The target is the antitoxin HicB, with the sequence: MTNYAVDAEHTGKWWVLQCREFPGAITQVRRLDQADQIVEAISFVSGDSPDTITVTVQPRLPDELGALISTAQAQRQRARELEASAARDLTRGARELVAHGLSQRDAAVILGVSHQRVHQLVTADALSTG

The starting minibinder was: MSVELEKQLSIDENGIKNFFLKFKDGTVIFFSREEGESALIGVDDENGVVRLEASKEKAEKMVKLLEEIMEEPSEEKVKEFVELVEELMQ

In silico complex, binder last:
């Protein structure tokens, strides 16, 4: 799998898409959600199979608007990371509380979750080590 | 600009006709048009990449040539298409 950066420029009615690494891979679309159309252009120019190509679309925006959007996206990403970290800590906390001899019902009160949730956390077979 | 094709591709998707020509000298030309509109053309050659626009009338002529090229490429039809692109580059 190879990921290509694709610049997108709005020219009135169209988004013109252009692959950064293969500048001859150009196409145009009405909406950004149609951007996967450029995969065939990249395949044509690069010779790579379309199945091995992914794209990251980078719209050209005024600096002020781009900064605003980047900040919002970074904050959302940080929130997702914190949520994932909290979920791992919750699992660790539930398991430690039970290991110290507390009932699952008491652990639920302490952690602020349902008893069923605690049961899931302490009995789940972890496929990944958190 | 070369008129000897290595490969060609046409894609009709979302109401837009897209054509790609790759020439043996490495030049790539793309052509993209929604029916009734002007066309976007890209030329990637030894001098870099340029974007061109063909008027509605010229674009209709160019689409017909490209469709013929896709059915049966010939040096004559490819040369005619390249000449139209070169006119836009002037």
């Amino acid at each position: 799998m190879t990921n290509y950066a694709v610049d997108a420029e709005h020219t009135g009615k169209w988004w013109v898409l252009q692959c950064r690494e293969f500048p001859g891979a150009i196409t145009q679309v009405r909406r950004l959600d149609q951007a996967d159309q450029i995969v065939e252009a990249i395949s044509f120019v690069s010779g790579d199979s379309p199945d091995t190509i992914t794209v990251t679309v980078q719209p050209r925006l005024p600096d002020e608007l781009g900064a605003l959007i980047s900040t919002a996206q970074a904050q959302r990403q940080r929130a997702r990371e914190l949520e994932a970290s909290a979920a791992r800590d919750l699992t660790r906390g539930a398991r430690e509380l039970v290991a110290h001899g507390l009932s699952q019902r008491d652990a639920a009160v302490i952690l602020g979750v349902s008893h069923q949730r605690v049961h899931q956390l302490v009995t789940a077979d972890a496929l990944s080590t958190g | 600009m070369s008129v000897e094709l290595e490969k060609q591709l046409s894609i009709d998707e979302n109401g837009i006709k897209n054509f790609f020509l790759k020439f043996k000298d490495g030049t790539v030309i793309f052509f993209s048009r929604e029916e009734g509109e002007s066309a976007l053309i890209g030329v990637d050659d030894e001098n870099g990449v340029v974007r061109l626009e063909a008027s509605k009338e010229k674009a209709e002529k160019m689409v017909k040539l490209l469709e013929e090229i896709m059915e049966e490429p010939s040096e004559e039809k490819v040369k005619e298409f390249v000449e139209l692109v070169e006119e836009l580059m002037q």

All structures and effects on binding described here were computed, and none was measured in an experiment.

## Variant 1: E13K, F20P, S32A

In the starting binder, Glu13 lay against target Gln37, Phe20 rested on target Ala41 and Phe44, and Ser32 hydrogen-bonded to target Gln28 through both backbone and side chain. Together, E13K, F20P and S32A were predicted to weaken binding greatly, so the start remained the running best. No reliable bound arrangement emerged. Proline was the chief suspect, since it lacks the amide hydrogen used in strand pairing, but the changes were not separated.

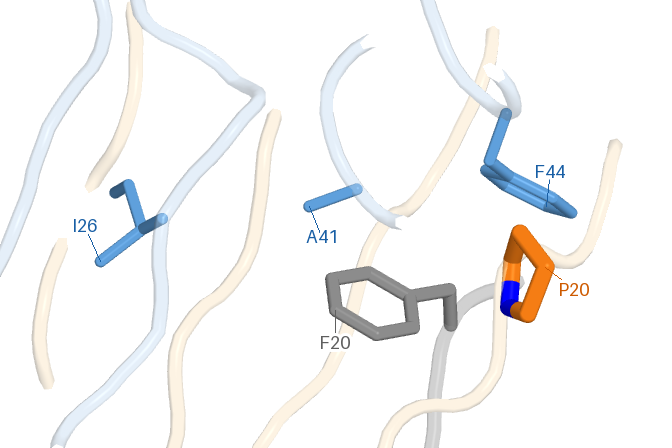
F20P is overlaid on the earlier design's pose near target Ile26, Ala41 and Phe44, with the old side chain gray, the new one orange and target residues blue. Throughout, dashed lines are the polar contacts of just the one model drawn; the text follows the consensus of the predictions, so the two can differ.

## Variant 2: L9F, L40D

L9F enlarged a leucine touching target Phe44, while L40D put a charge where leucine had covered target Val16 and Gln28. Predicted binding weakened sharply, and the binder could not be placed with confidence. A carboxylate is costly to strip of water, and target Val16 probably offered it nothing in return, though the new ring may also have fitted poorly.

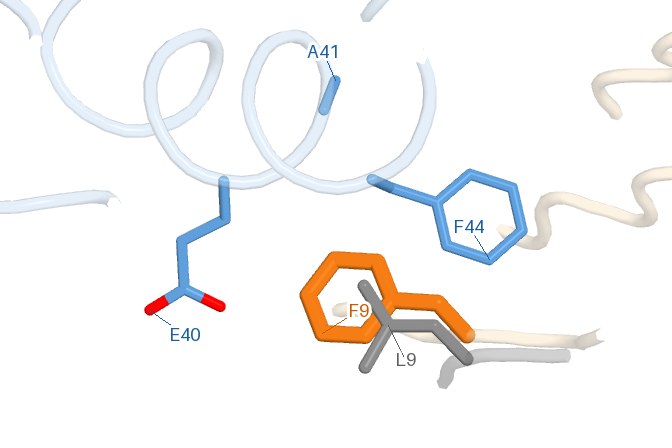
L9F is shown beside target Glu40, Ala41 and Phe44.

## Variant 3: K7L, E13M, R51H

K7L replaced a lysine that lay along target Phe44 and hydrogen-bonded to its backbone, and E13M altered the neighbor of target Gln37. R51H shortened an arginine that paired with target Glu9, touched Val16 and hydrogen-bonded to Gln18. The combination was predicted to weaken binding severely. There was no dependable pose to inspect, but a short, mostly neutral histidine would be unlikely to sustain the salt bridge, and leucine's side chain cannot donate a hydrogen bond.

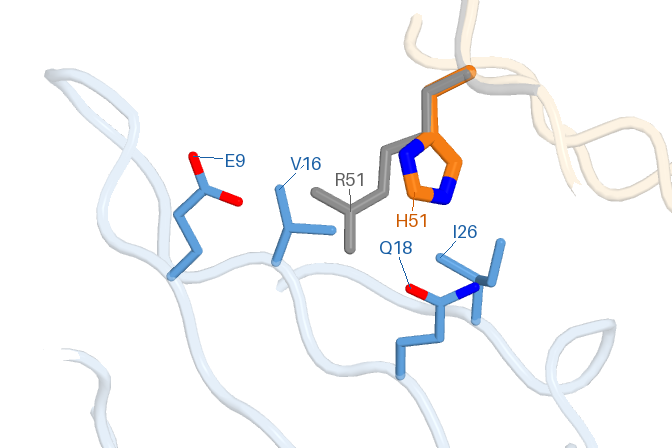
R51H is overlaid on the earlier design's pose, with target Glu9, Val16, Gln18 and Ile26.

## Variant 4: N18F, F20M

On the binder's second strand, N18F replaced an asparagine hydrogen-bonded to target Thr27, and F20M replaced the ring over target Ala41 and Phe44. Predicted binding was essentially unchanged, and neither change was kept. Binder Phe18 leaned on target Thr27 and Ala41, while Met20 retained the old ring's partners. Added nonpolar contact may have offset the lost hydrogen bonding.

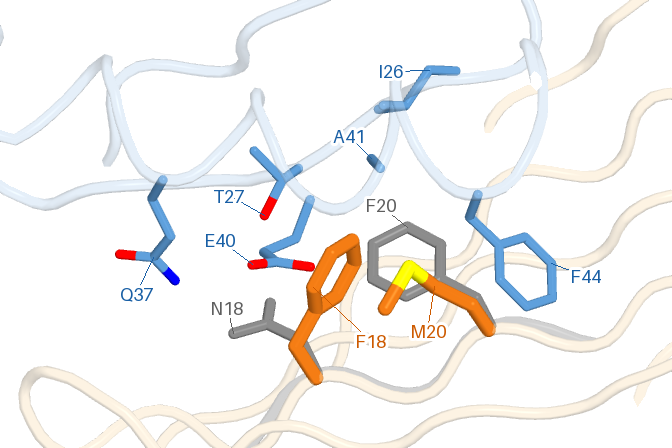
N18F and F20M appear with target Thr27, Ala41, Phe44 and nearby residues.

## Variant 5: L9K, L40V, V49A

L9K introduced a charge beside target Phe44, L40V trimmed the side chain over target Val16 and Gln28, and V49A trimmed the one against target Pro23. These left predicted binding about level, and the running best stood. All three positions kept those partners, and binder Lys9 added a salt bridge to target Glu40. That gain perhaps balanced losses elsewhere, including binder Ile16's contact with target Trp14.

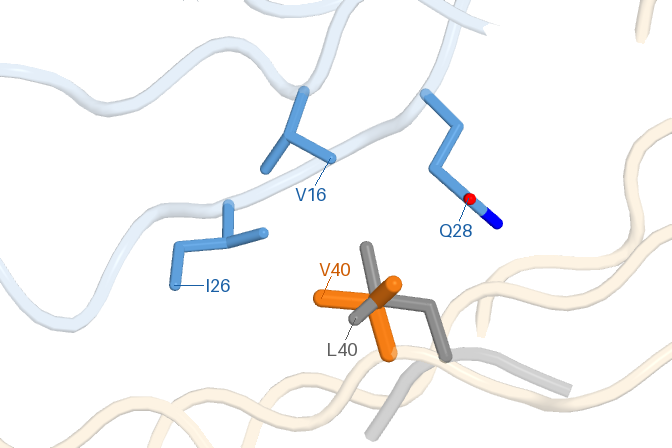
L40V is shown with target Val16, Ile26 and Gln28.

## Variant 6: Q8M, F30L, L40H

Q8M altered a residue that only grazed target Phe44, F30L removed the ring lying on target Ile26 and Thr27, and L40H replaced the leucine over target Val16 and Gln28. A large weakening of binding was predicted. Binder Leu30 met target Ala25 and Ile26 but no longer Thr27. Binder His40 left target Val16 and hydrogen-bonded to Gln28, while binder Ser32 lost both its bonds to that glutamine. The new polar contact apparently could not repay these losses.

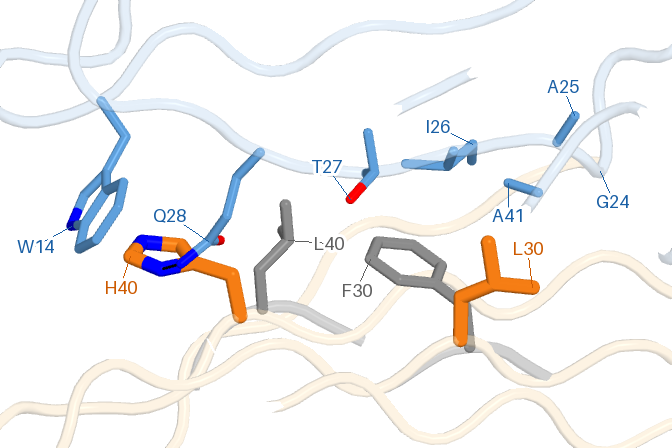
F30L and L40H are shown along target Gly24 to Gln28, with Trp14 and Ala41.

## Variant 7: Q8V, N14V

Q8V and N14V changed two peripheral binder residues: Gln8 skimmed target Phe44, and Asn14, in a loop, skimmed target Gln34 and Gln37. The pair was predicted to weaken binding substantially. Neither valine engaged the target firmly, and binder Ser32 lost its backbone bond to target Gln28. The contacts hardly explained so large an effect; possibly the loop needed a backbone shape easier for asparagine than for branched valine.

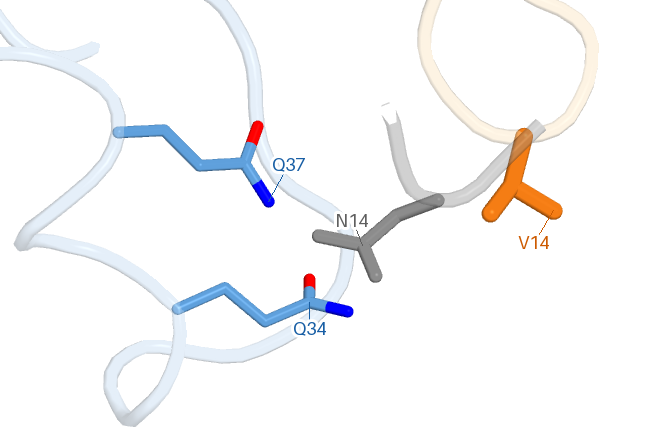
N14V appears near target Gln34 and Gln37.

## Variant 8: F30Y, S32V, E34K

F30Y added a hydroxyl to the ring on target Ile26 and Thr27, and S32V removed the hydroxyl bonded to target Gln28. E34K reversed the charge of a glutamate that touched target Trp14 and paired with Arg30. Modelled binding became far weaker, with no trustworthy pose. Repulsion between the new lysine and target Arg30 was one plausible cause, and the missing serine hydroxyl another.

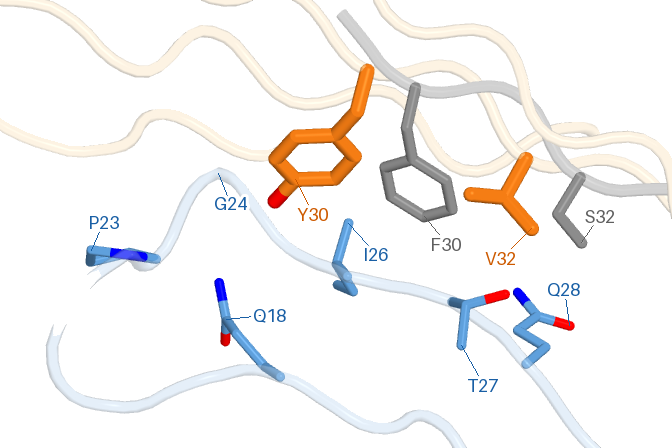
F30Y and S32V are shown with target residues including Ile26, Thr27 and Gln28.

## Variant 9: K22R, G42D

Binder Lys22 rested against target Phe44, and Gly42 scarcely reached target Ile26. Making K22R and G42D was predicted to weaken binding markedly. Both new side chains found hydrogen bonds, Arg22 to the backbone of target Val45 and Asp42 to target Gln18. However, Asp42 also pressed a charge against nonpolar target Ile26, and binder Arg51 lost its salt bridge to target Glu9. The aspartate may have competed for that arginine.

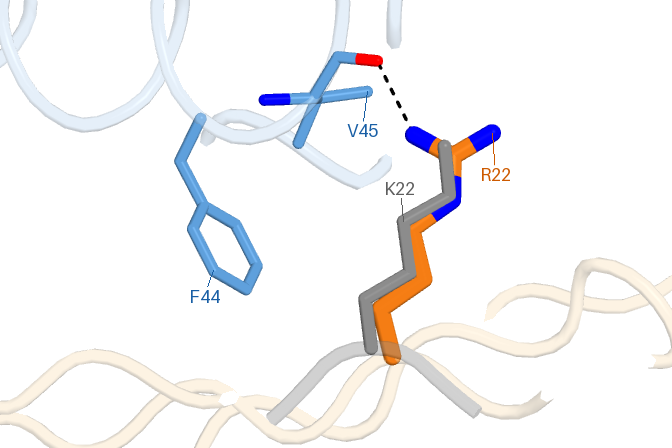
K22R is shown beside target Phe44 and Val45.

## Variant 10: F20P, D44R

F20P removed the ring from target Ala41 and Phe44, and D44R replaced an aspartate that sat against target Gly24 and hydrogen-bonded to its backbone. The prediction was for much weaker binding, without a well-defined complex. Arginine may have been too long for such a close approach to the target loop, although a proline-distorted strand could have sufficed.

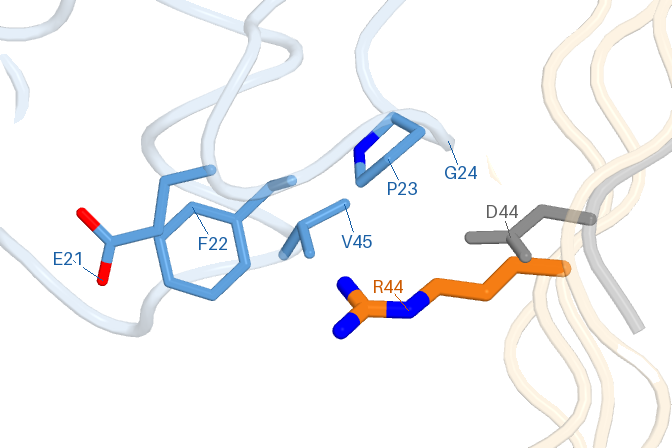
D44R appears with target Glu21, Phe22, Pro23, Gly24 and Val45.

## Variant 11: K7F, F20I, R51I

K7F and F20I changed two side chains gathered around target Phe44, and R51I replaced the arginine spanning target Glu9, Val16 and Gln18. This set was predicted to weaken binding heavily, and its placement on the target was uncertain. Nonpolar replacements could supply neither binder Lys7's hydrogen bond nor Arg51's salt bridge, which likely contributed.

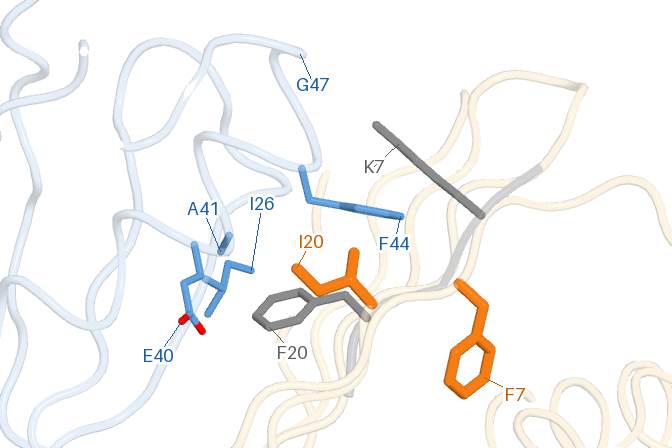
K7F and F20I are shown among target Ile26, Glu40, Ala41, Phe44 and Gly47.

## Variant 12: E13V, L40Y

E13V replaced the glutamate next to target Gln37, and L40Y substituted a ring for the leucine on target Val16 and Gln28. Computed binding weakened steeply, and no convincing complex formed. Since valine had been tolerated at binder position 40, whereas variants carrying aspartate, histidine or tyrosine fared badly, the site seemed to favor a modest aliphatic group. None of those changes was made alone.

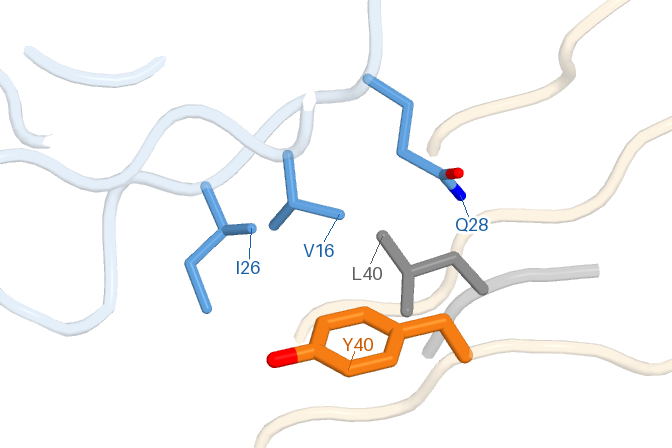
L40Y is shown against target Val16, Ile26 and Gln28.

## Variant 13: F20L, F30L, L40Y

F20L took away the ring on target Ala41 and Phe44, F30L took the one on target Ile26 and Thr27, and L40Y enlarged the residue over target Val16 and Gln28. Binding was predicted to weaken greatly. With the pose unresolved, the cause could have been reduced central packing, crowding by tyrosine, or both.

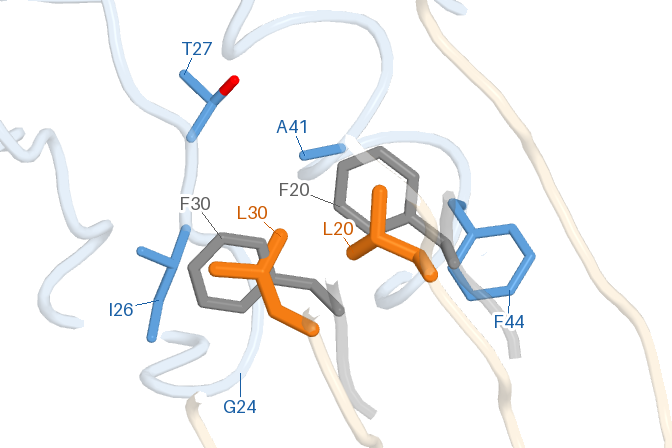
F20L and F30L appear with target Gly24, Ile26, Thr27, Ala41 and Phe44.

## Variant 14: K7I, L21M, F30Y

K7I replaced the lysine bonded to target Phe44, L21M changed a residue that merely brushed that phenylalanine, and F30Y extended the ring on target Ile26 and Thr27. The variant was predicted to weaken binding, though less drastically than the preceding one. Binder Tyr30 kept its packing and added hydrogen bonds to target Thr27 and the Gln28 backbone, while Met21 stayed marginal. The cost more likely arose on the binder's first strand, where Ile7 and Leu9 lost target Phe44 and Glu6 and Gln8 took it up, suggesting that the strand had shifted.

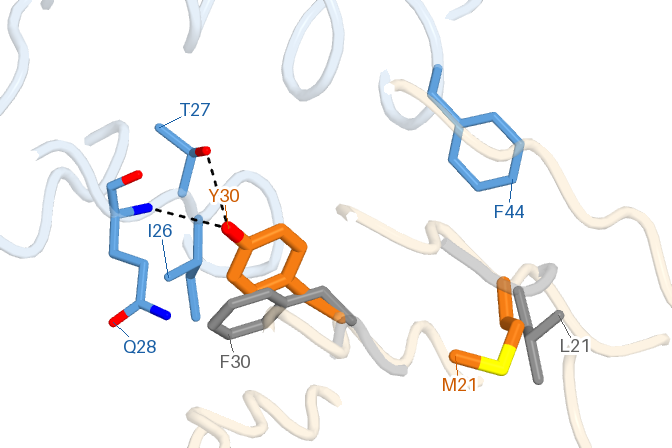
F30Y and L21M are shown with target Ile26, Thr27, Gln28 and Phe44.

## Variant 15: F20P, F30Y

Here F30Y, over target Ile26 and Thr27, was paired with F20P, over target Ala41 and Phe44. Predicted binding was far weaker, and the binder found no assured position. Because tyrosine had been accommodated in the previous variant, proline was the likelier cause.

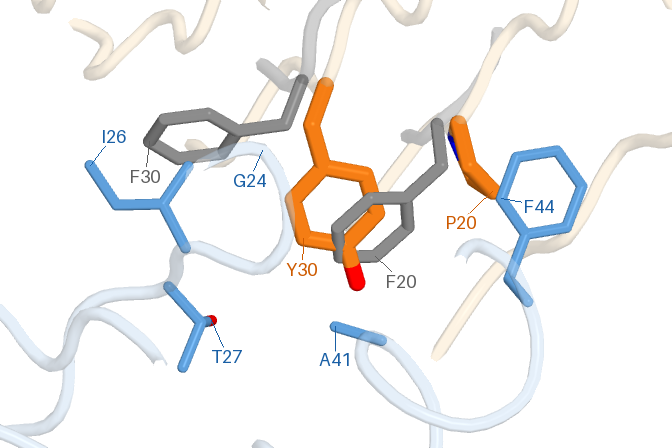
F20P and F30Y appear beside target Gly24, Ile26, Thr27, Ala41 and Phe44.

## Variant 16: N18A, F20P, F30N

N18A removed the amide bonded to target Thr27, while F20P and F30N removed the rings covering target Ala41, Phe44, Ile26 and Thr27. A severe weakening of binding was predicted, with no credible pose, as in every variant containing binder Pro20. Much of the central nonpolar surface was gone, probably along with regular strand pairing.

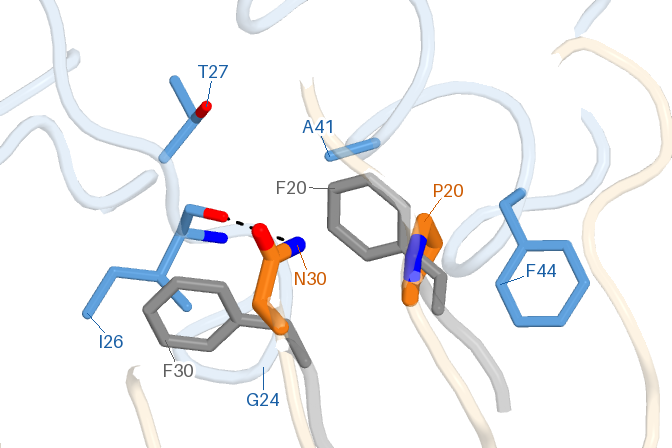
F20P and F30N are shown near target Gly24, Ile26, Thr27, Ala41 and Phe44.

## Variant 17: V49F, S74D

V49F enlarged a fifth-strand valine that touched target Pro23, and S74D changed a loop residue with no lasting target contact. The pair was predicted to strengthen binding, and both changes entered the running best. Binder Phe49 spread across target Gln18, Pro23 and Ile26, while Asp74 stayed out of the interface. The broader packing was the likely source of the gain, though it was not tested alone. Binder Ser32 lost its backbone bond to target Gln28, and binder Arg51 let go of target Val16 and Gln18, so those contacts appeared dispensable here.

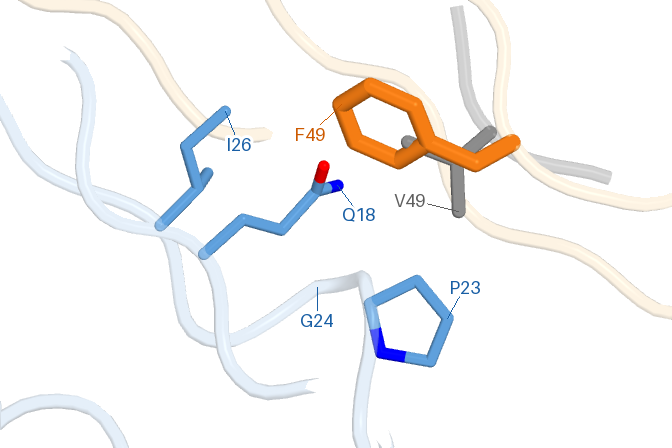
V49F is shown with target Gln18, Pro23, Gly24 and Ile26.

## Variant 18: Q8T, V28L, R33Y

On this new running best, V28L lengthened a third-strand residue touching target Gly24 and Val45. Q8T and R33Y changed residues in faint contact with target Phe44 and Gln28, respectively. Predicted binding strengthened, and all three were kept. Binder Leu28 held the same partners, perhaps filling the space between them better, while Thr8 remained marginal and Tyr33 made no persistent contact. Hydrogen bonds also appeared from binder Glu13 to target Gln37 and from the binder's Asn14 backbone to target Arg30, so indirect effects may have contributed.

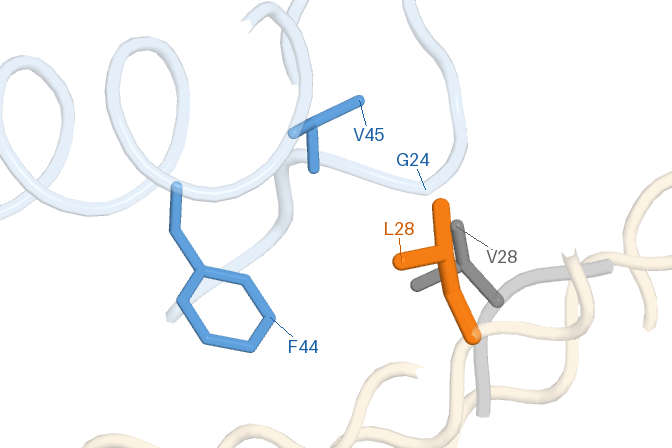
V28L appears with target Gly24, Phe44 and Val45.

## The overall best and what the target wants

The best design carried Q8T, V28L, R33Y, V49F and S74D. Its interface was modelled with confidence, and it was predicted to bind far more strongly than the start.

Its sequence was: MSVELEKTLSIDENGIKNFFLKFKDGTLIFFSYEEGESALIGVDDENGFVRLEASKEKAEKMVKLLEEIMEEPDEEKVKEFVELVEELMQ

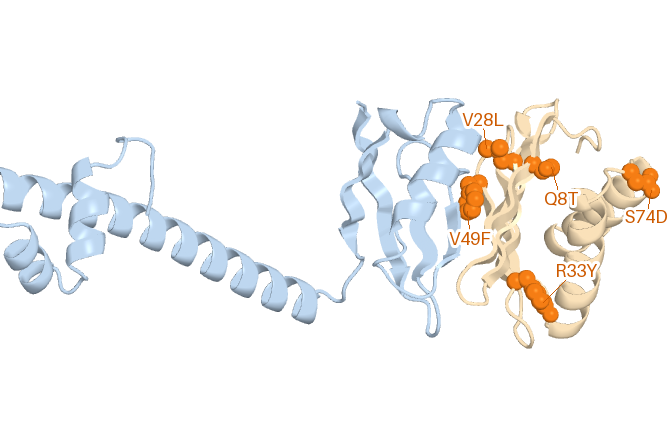
The whole final complex shows the target in pale blue and the binder in pale orange, with side chains that differ from the start as orange spheres.

The predictions favored an intact binder sheet with a nonpolar center: Phe20 on target Thr27, Ala41 and Phe44, an aromatic ring at position 30 on target Ile26 and Thr27, and leucine or valine at position 40 over target Val16. Methionine was tolerated at binder position 20 alongside Phe18. The gains accompanied larger nonpolar side chains at binder positions 28 and 49, around the target's Pro23 and Gly24 loop.

Around that center, they favored complementary polar groups: binder Lys7 at the backbone of target Phe44, Ser32 at target Gln28 and Asp44 at target Gly24, with binder Glu34, Glu37 and Arg51 opposite target Arg30, Lys13 and Glu9, respectively. They argued against proline at binder position 20, charged or bulky groups at 40, aspartate at 42, valine at 14, and removing or reversing the paired charges. Because every variant combined changes, each of these preferences remained an inference.